# Fitting a helical minibinder to a MazG-like domain

The site on this target, an NTP pyrophosphohydrolase MazG-like domain-containing protein, poses a problem of mixed chemistry. Its helices display aliphatic side chains and a tyrosine among lysine and arginine, so a binder has to cover a greasy surface while leaving the polar groups with partners or water. The starting design is an 86-residue minibinder. All structures and binding outcomes here come from computational prediction, and none has been measured.

Target sequence: MRTWADERGIYESGDPKTQVIKLYEEVGELSRAILKKDDFEIKDAIGDAVVVLTNLAVLCNLPIEDCIEQAYNVIAKRQGKMVNGTFVKTESL

Starting binder: NNNSENEESARESRELMKALLSRMKDDLREVKESDADPKSKRIAAQLIKAANEIAVAVLVREHPENAPFAAEIRKRADRLVREALQ

The predicted pose of the binder on its target:
């Protein structure tokens, strides 16, 4: 019974459009949990979002590590340096 | 017919990008209207933005011909994020 349900979950994870919809649902829940500072719901939503992101990476042949690195590099490019307590992008220096 | 199915799937991806942008707008409205502190609002908005970037990347990878459409979606998403944090 559980093995059959696990196999069904694997098949559902095979559709990128479905996983993208799930991602928006979980991120919406995460956003609301963060705004409420509800640590239990934050942990829950983060876990669910990671599952979806992992499935998406597999389905799209985009290793999750590369996706994380790309997002990190976007943030890091805006990082620049702190100047007098103010964030200044590298391009602005 | 593979060509017809591919064209339908590409159209479905464009419609999905529009639907997700509408959902993103609603979620960002909740961020803007929240009484939460500015740091929490920035975190929430950045997560919503990241979800959009990932979704668009996934959908464009499946249908690269949608890249110009996706570029417009990204411009609108960036505007929504900026407005939510004003």
């Amino acid at each position: 019974m559980r093995t059959w349900a696990d196999e069904r979950g694997i098949y559902e994870s095979g559709d990128p459009k479905t996983q993208v919809i799930k991602l928006y649902e979980e991120v919406g829940e995460l956003s609301r949990a963060i705004l409420k500072k509800d640590d239990f719901e934050i942990k829950d939503a983060i876990g669910d979002a990671v599952v979806v992101l992992t499935n998406l990476a597999v389905l799209c042949n985009l290793p999750i590590e590369d996706c994380i690195e790309q997002a990190y590099n976007v943030i890091a490019k805006r990082q620049g340096k702190m100047v007098n307590g103010t964030f200044v992008k590298t391009e602005s220096l | 017919n593979n060509n017809s199915e591919n064209e339908e799937s590409a159209r479905e991806s464009r419609e999905l990008m529009k639907a997700l942008l509408s959902r993103m707008k609603d979620d960002l409205r909740e961020v803007k209207e929240s009484d939460a502190d500015p740091k929490s609002k920035r975190i929430a908005a950045q997560l919503i933005k990241a979800a959009n970037e990932i979704a668009v990347a996934v959908l464009v990878r499946e249908h690269p011909e949608n890249a110009p459409f996706a570029a417009e979606i990204r411009k609108r998403a960036d505007r929504l994020v900026r407005e939510a944090l004003q």

Each variant is made from the incumbent, the best design so far, and is compared with it.

## Helix 1 and the surface around target Lys17

The variant E12Y with L20M is less likely to bind, by the model. In the starting binder, Glu12 grazes target Lys17 and Leu20 rests against target Tyr24. The variant cannot be placed reliably on the target, so there are no new contacts to explain the result.

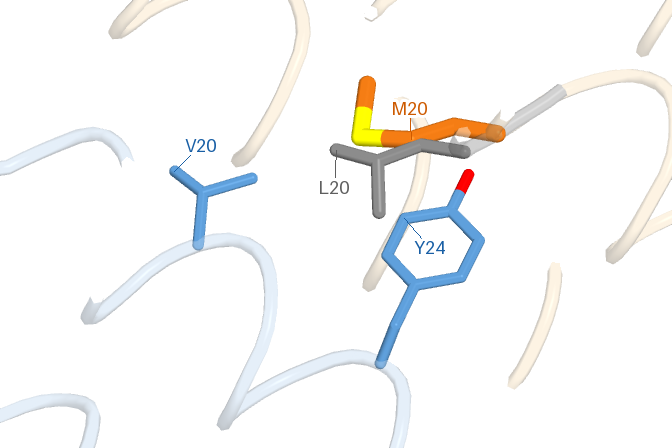
L20M near target Val20 and Tyr24, with the old side chain in gray, the new one in orange and target residues in blue. Throughout, dashed lines are the polar contacts of just the one model drawn; some don't hold up in repeat predictions, and the text doesn't count them.

Together, E8A, L16I and H63E are predicted to stabilize the complex. Binder His63, in a loop, has no lasting partner, whereas Glu63 forms a salt bridge with target Lys17. That lysine also gains hydrogen bonds from binder Ser13 and the Ser9 backbone. Binder Ile16 touches target Trp4 and Lys17, where leucine touches Lys17 and Ile21, and position 8 stays out of the interface. Better polar pairing of the lysine is a plausible cause, though no substitution is isolated. This variant becomes the incumbent.

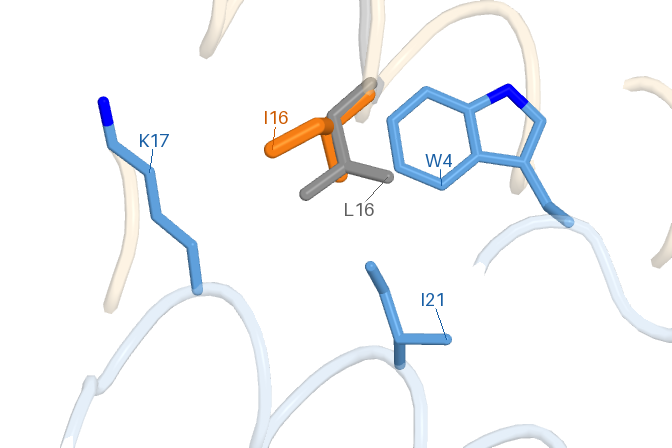
L16I with target Trp4, Lys17 and Ile21, the old binder superimposed on the new pose.

The combination L20F, L47Q and E63L is expected to hurt. Binder Phe20 spreads from target Tyr24 onto Val20 and Ile21, and binder Gln47 keeps the contact with target Leu30. Leucine at 63 cannot form the salt bridge to target Lys17, however, and the recently gained hydrogen bonds to that lysine vanish, as does a salt bridge from binder Arg23 to target Glu25. These polar losses may outweigh the wider nonpolar contact.

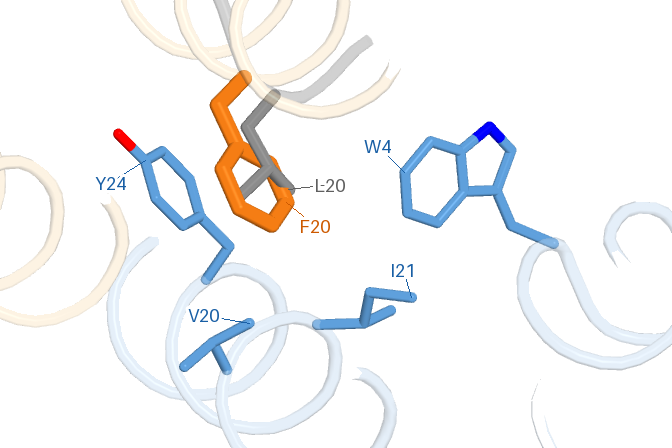
L20F beside target Trp4, Val20, Ile21 and Tyr24.

## Target Tyr24 and its neighbours

With I48L alone, the design is predicted to bind far more tightly. Ile48, on binder helix 2, lies against target Ser31, while Leu48 reaches target Tyr24 as well. The tyrosine changes partners, leaving binder Asn52 and Ala55 and hydrogen bonding to binder Asp27 and the Met24 backbone. Leucine branches one carbon farther from the backbone than isoleucine, and that shape seems to help seat the ring with its hydroxyl toward helix 1. Leu48 is carried forward.

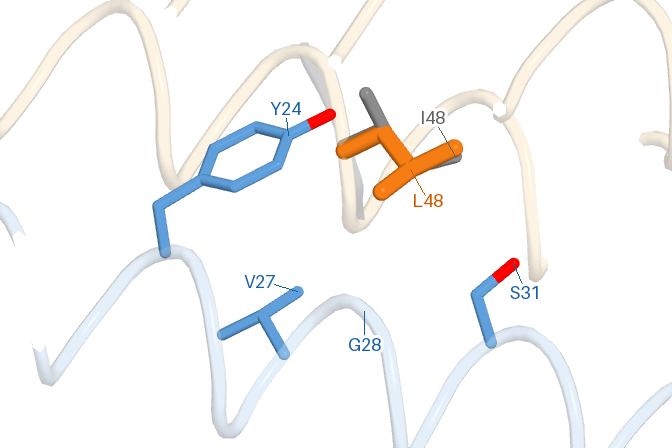
I48L with target Tyr24, Val27, Gly28 and Ser31.

A19M leaves predicted binding about where it was. The longer side chain reaches from helix 1 to target Ile21, which alanine does not, but the added contact brings no evident benefit and the incumbent stays.

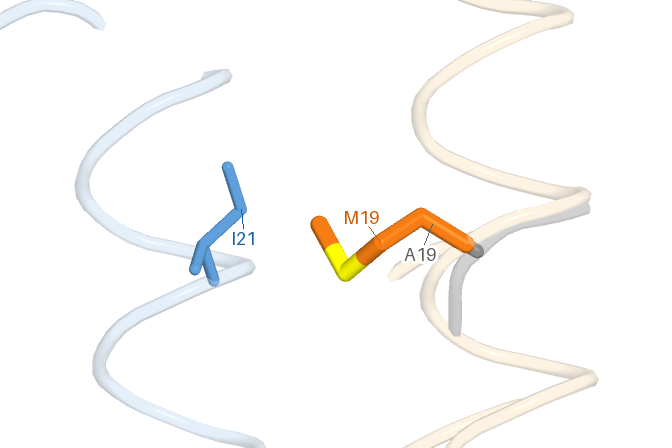
A19M next to target Ile21.

Pairing R23N with D26T is predicted to destabilize the complex. Binder position 23 touches target Tyr24 as either arginine or asparagine, and position 26 has no persistent contact in either form. The contacts do not explain the decline.

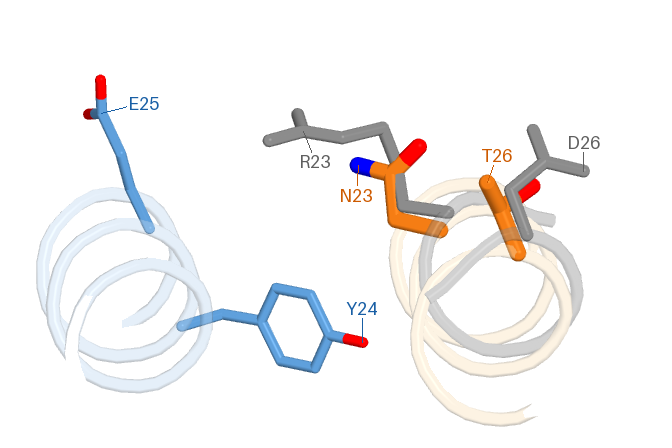
R23N and D26T with target Tyr24 and Glu25.

R23N by itself also gives a design predicted to bind more weakly, so D26T is not needed for a loss. Binder Asn23 still meets target Tyr24. Arginine's length or its positive charge near target Glu25 may matter, but that is an inference.

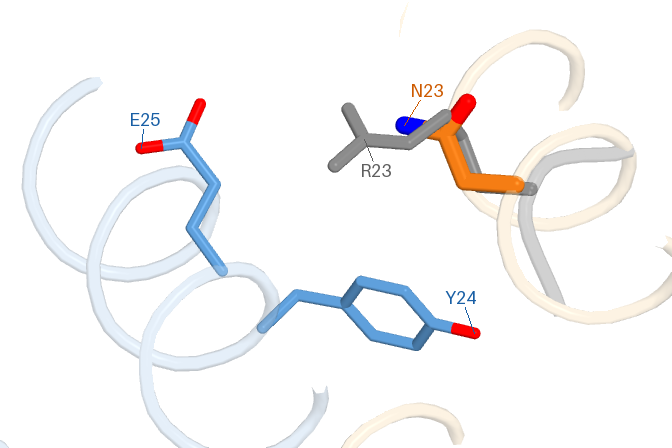
R23N alone, with target Tyr24 and Glu25.

## The charged flanks at target Lys17 and Arg32

The variant S9Q with E12L is about as likely to bind as the incumbent, by the model. Binder Gln9 reproduces serine's backbone and side-chain hydrogen bonds to target Lys17. Binder Leu12 gives up glutamate's salt bridge and only brushes the lysine, which suggests that this bridge is dispensable here. Neither substitution is kept.

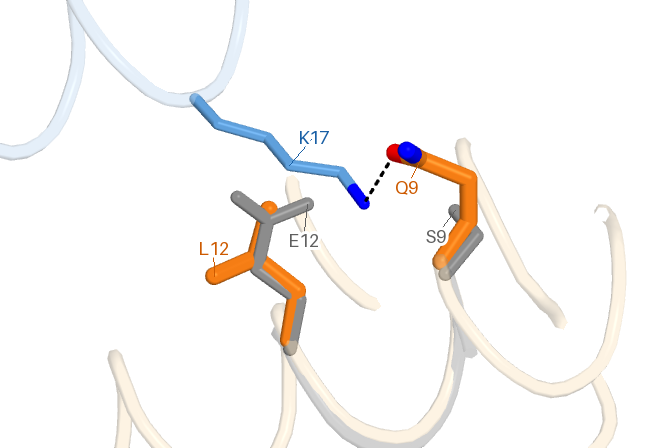
S9Q and E12L beside target Lys17.

Combining D27N, E30D and A55S is expected to hurt badly. Binder Asp27 links target Tyr24 and Arg32 through a hydrogen bond and a salt bridge, while neutral Asn27 offers only a hydrogen bond to Arg32. Binder Glu30 lies along that arginine, but the shorter Asp30 scarcely reaches it or target Leu35. Binder Ser55 stays against target Val20, as alanine does.

Elsewhere, binder Leu48 loses target Tyr24 and binder Ile43 loses target Ile34, although binder Val58 gains target Leu56. Disruption around the tyrosine and arginine is a reasonable reading, but the blame cannot be divided among the substitutions.

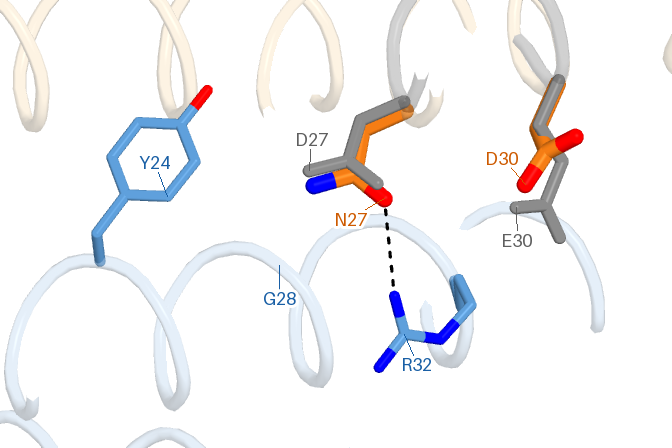
D27N and E30D with target Tyr24, Gly28 and Arg32.

S13E with E30A makes the design much less likely to bind, by the model. Binder Glu13 loses serine's hydrogen bond to target Lys17, and binder Ala30 leaves target Arg32, merely skimming Leu35. The binder also loses its Ser9 backbone bond and Glu63 salt bridge to the lysine, and its Asp27 bond to target Tyr24, while Val58 again picks up target Leu56. An extra acid near a lysine does not guarantee a salt bridge, presumably because geometry matters as well as charge.

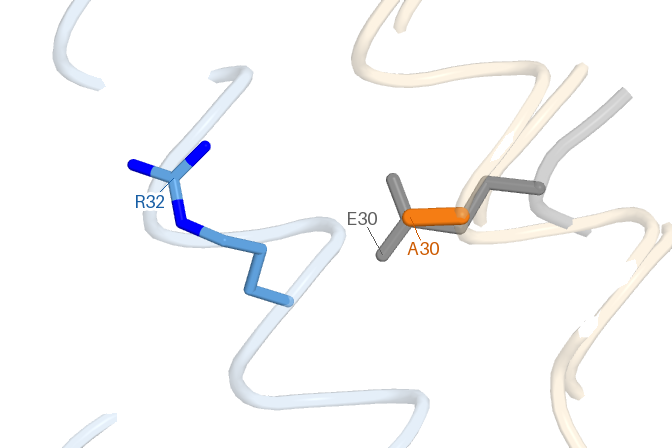
E30A beside target Arg32.

The pair S9Q and D35P is expected to help. Binder Gln9 keeps the backbone hydrogen bond to target Lys17 but lacks serine's side-chain bond, and loop position 35 has no stable target contact before or after. The contacts therefore do not account for the gain. Proline may stiffen the loop between helices 1 and 2, but it is not tested alone. Both substitutions enter the incumbent.

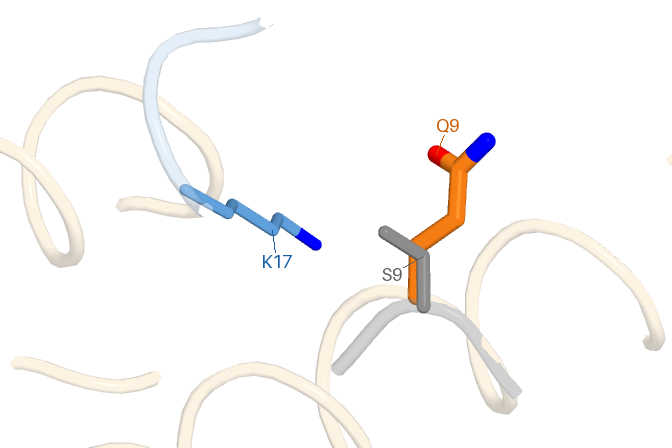
S9Q beside target Lys17.

## Along the faces of helices 1 and 2

L20Q, R23E and E62M together have little effect on the predicted stability of the complex. Binder Gln20 still rests on target Tyr24, and position 23 remains at the fringe of that ring despite its reversed charge. Binder Met62 adds target Lys17 to the existing Pro16 contact, and binder Leu48 gains target Val27. Gains could be masking losses, but a positive charge at 23 does not look essential. The incumbent is retained.

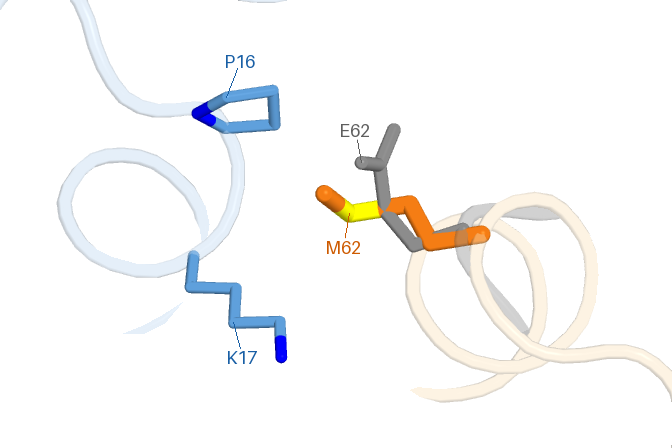
E62M with target Pro16 and Lys17.

A variant carrying E12L, R23N and N66T is predicted to bind more weakly. Binder Leu12 replaces the salt bridge to target Lys17 with nonpolar contact, Asn23 leans more fully on target Tyr24, and position 66, in helix 3, stays off the target. Hydrogen bonds disappear from binder Gln9 and Ser13 to the lysine, and from binder Arg61 to the backbone of target Cys60. Given its earlier result, R23N probably contributes.

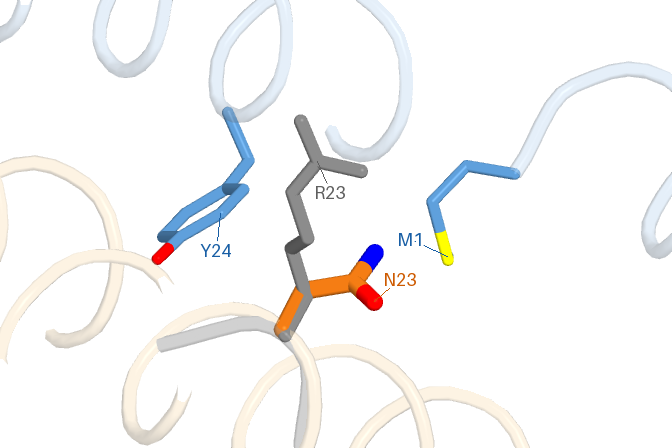
R23N with target Met1 and Tyr24, the old binder superimposed on the new pose.

I54L is predicted to destabilize the complex severely. Either isomer on binder helix 2 contacts target Leu23, yet with leucine the hydrogen bond from binder Asp27 to target Tyr24 is lost. The altered shape may shift how the helices sit on the target. The same exchange that is favored at position 48 is thus costly here.

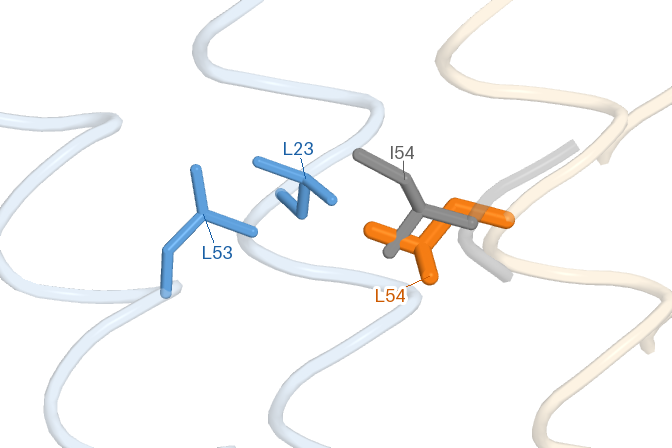
I54L near target Leu23 and Leu53.

With I16T, M24I and L48I, binding is far less likely, by the model. Binder Thr16 keeps target Ile21 but loses Lys17. Binder Ile24 still touches target Tyr24 without the backbone hydrogen bond seen with methionine, and binder Ile48 withdraws from the tyrosine to touch only target Ser31. Reversing I48L probably explains part of the drop, and the other substitutions may add to it.

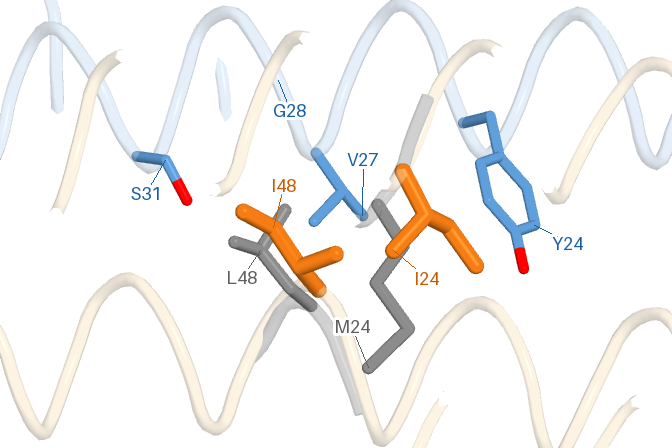
L48I and M24I with target Tyr24, Val27, Gly28 and Ser31.

R23N alone, now on the incumbent containing Gln9 and Pro35, is expected to hurt greatly. Binder Asn23 makes fuller contact with target Tyr24 than arginine does, so lost packing at this position cannot be the explanation. Since glutamate is tolerated in one combination, side-chain length or asparagine's poor helix propensity is a likelier cause than charge.

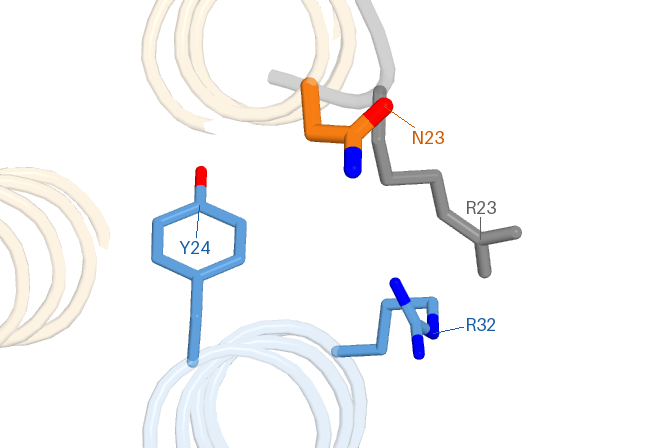
R23N with target Tyr24 and Arg32.

E12L with K25R is predicted to bind about as tightly as the incumbent. Binder Leu12 again trades the salt bridge to target Lys17 for a glancing touch, and position 25 engages the target as neither lysine nor arginine. The substitutions are not adopted.

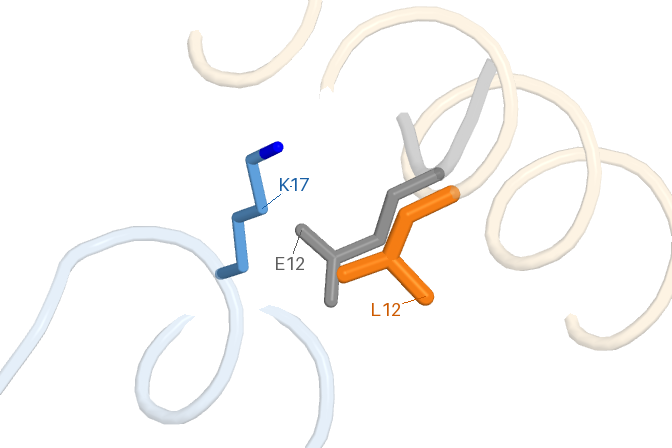
E12L beside target Lys17.

## The whole interface

The best design carries E8A, S9Q, L16I, D35P, I48L and H63E. It is predicted to bind far more tightly than the starting design, and its interface is modelled with confidence.

Final binder: NNNSENEAQARESREIMKALLSRMKDDLREVKESPADPKSKRIAAQLLKAANEIAVAVLVREEPENAPFAAEIRKRADRLVREALQ

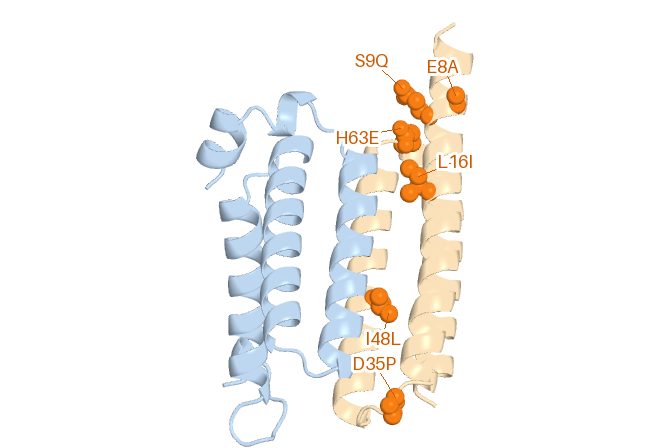
The final complex, with the target in pale blue, the binder in pale orange and side chains that differ from the start as orange spheres.

The predictions favor a binder that encloses target Tyr24, with Leu48, Leu20, Met24 and Ala51 against it and hydrogen bonds from Asp27 and the Met24 backbone. They favor keeping the acids Asp27 and Glu30 beside target Arg32. Target Lys17 is best served by binder Glu63, a small hydrogen-bonding Ser13 and the backbone at position 9, while the Glu12 salt bridge appears optional. These preferences around the charged residues rest on combined substitutions, so they are less certain.

Along helix 2, binder Ile43, Ala44, Leu47, Ile54, Ala55, Val58 and Leu59 cover the target's aliphatic strip from Val20 to Leu35. Branching matters on this helix, where single substitutions point to leucine at 48 and isoleucine at 54. The predictions argue against exchanging those isomers, placing asparagine at 23, or giving up the polar networks around target Lys17, Tyr24 and Arg32 for extra nonpolar contact.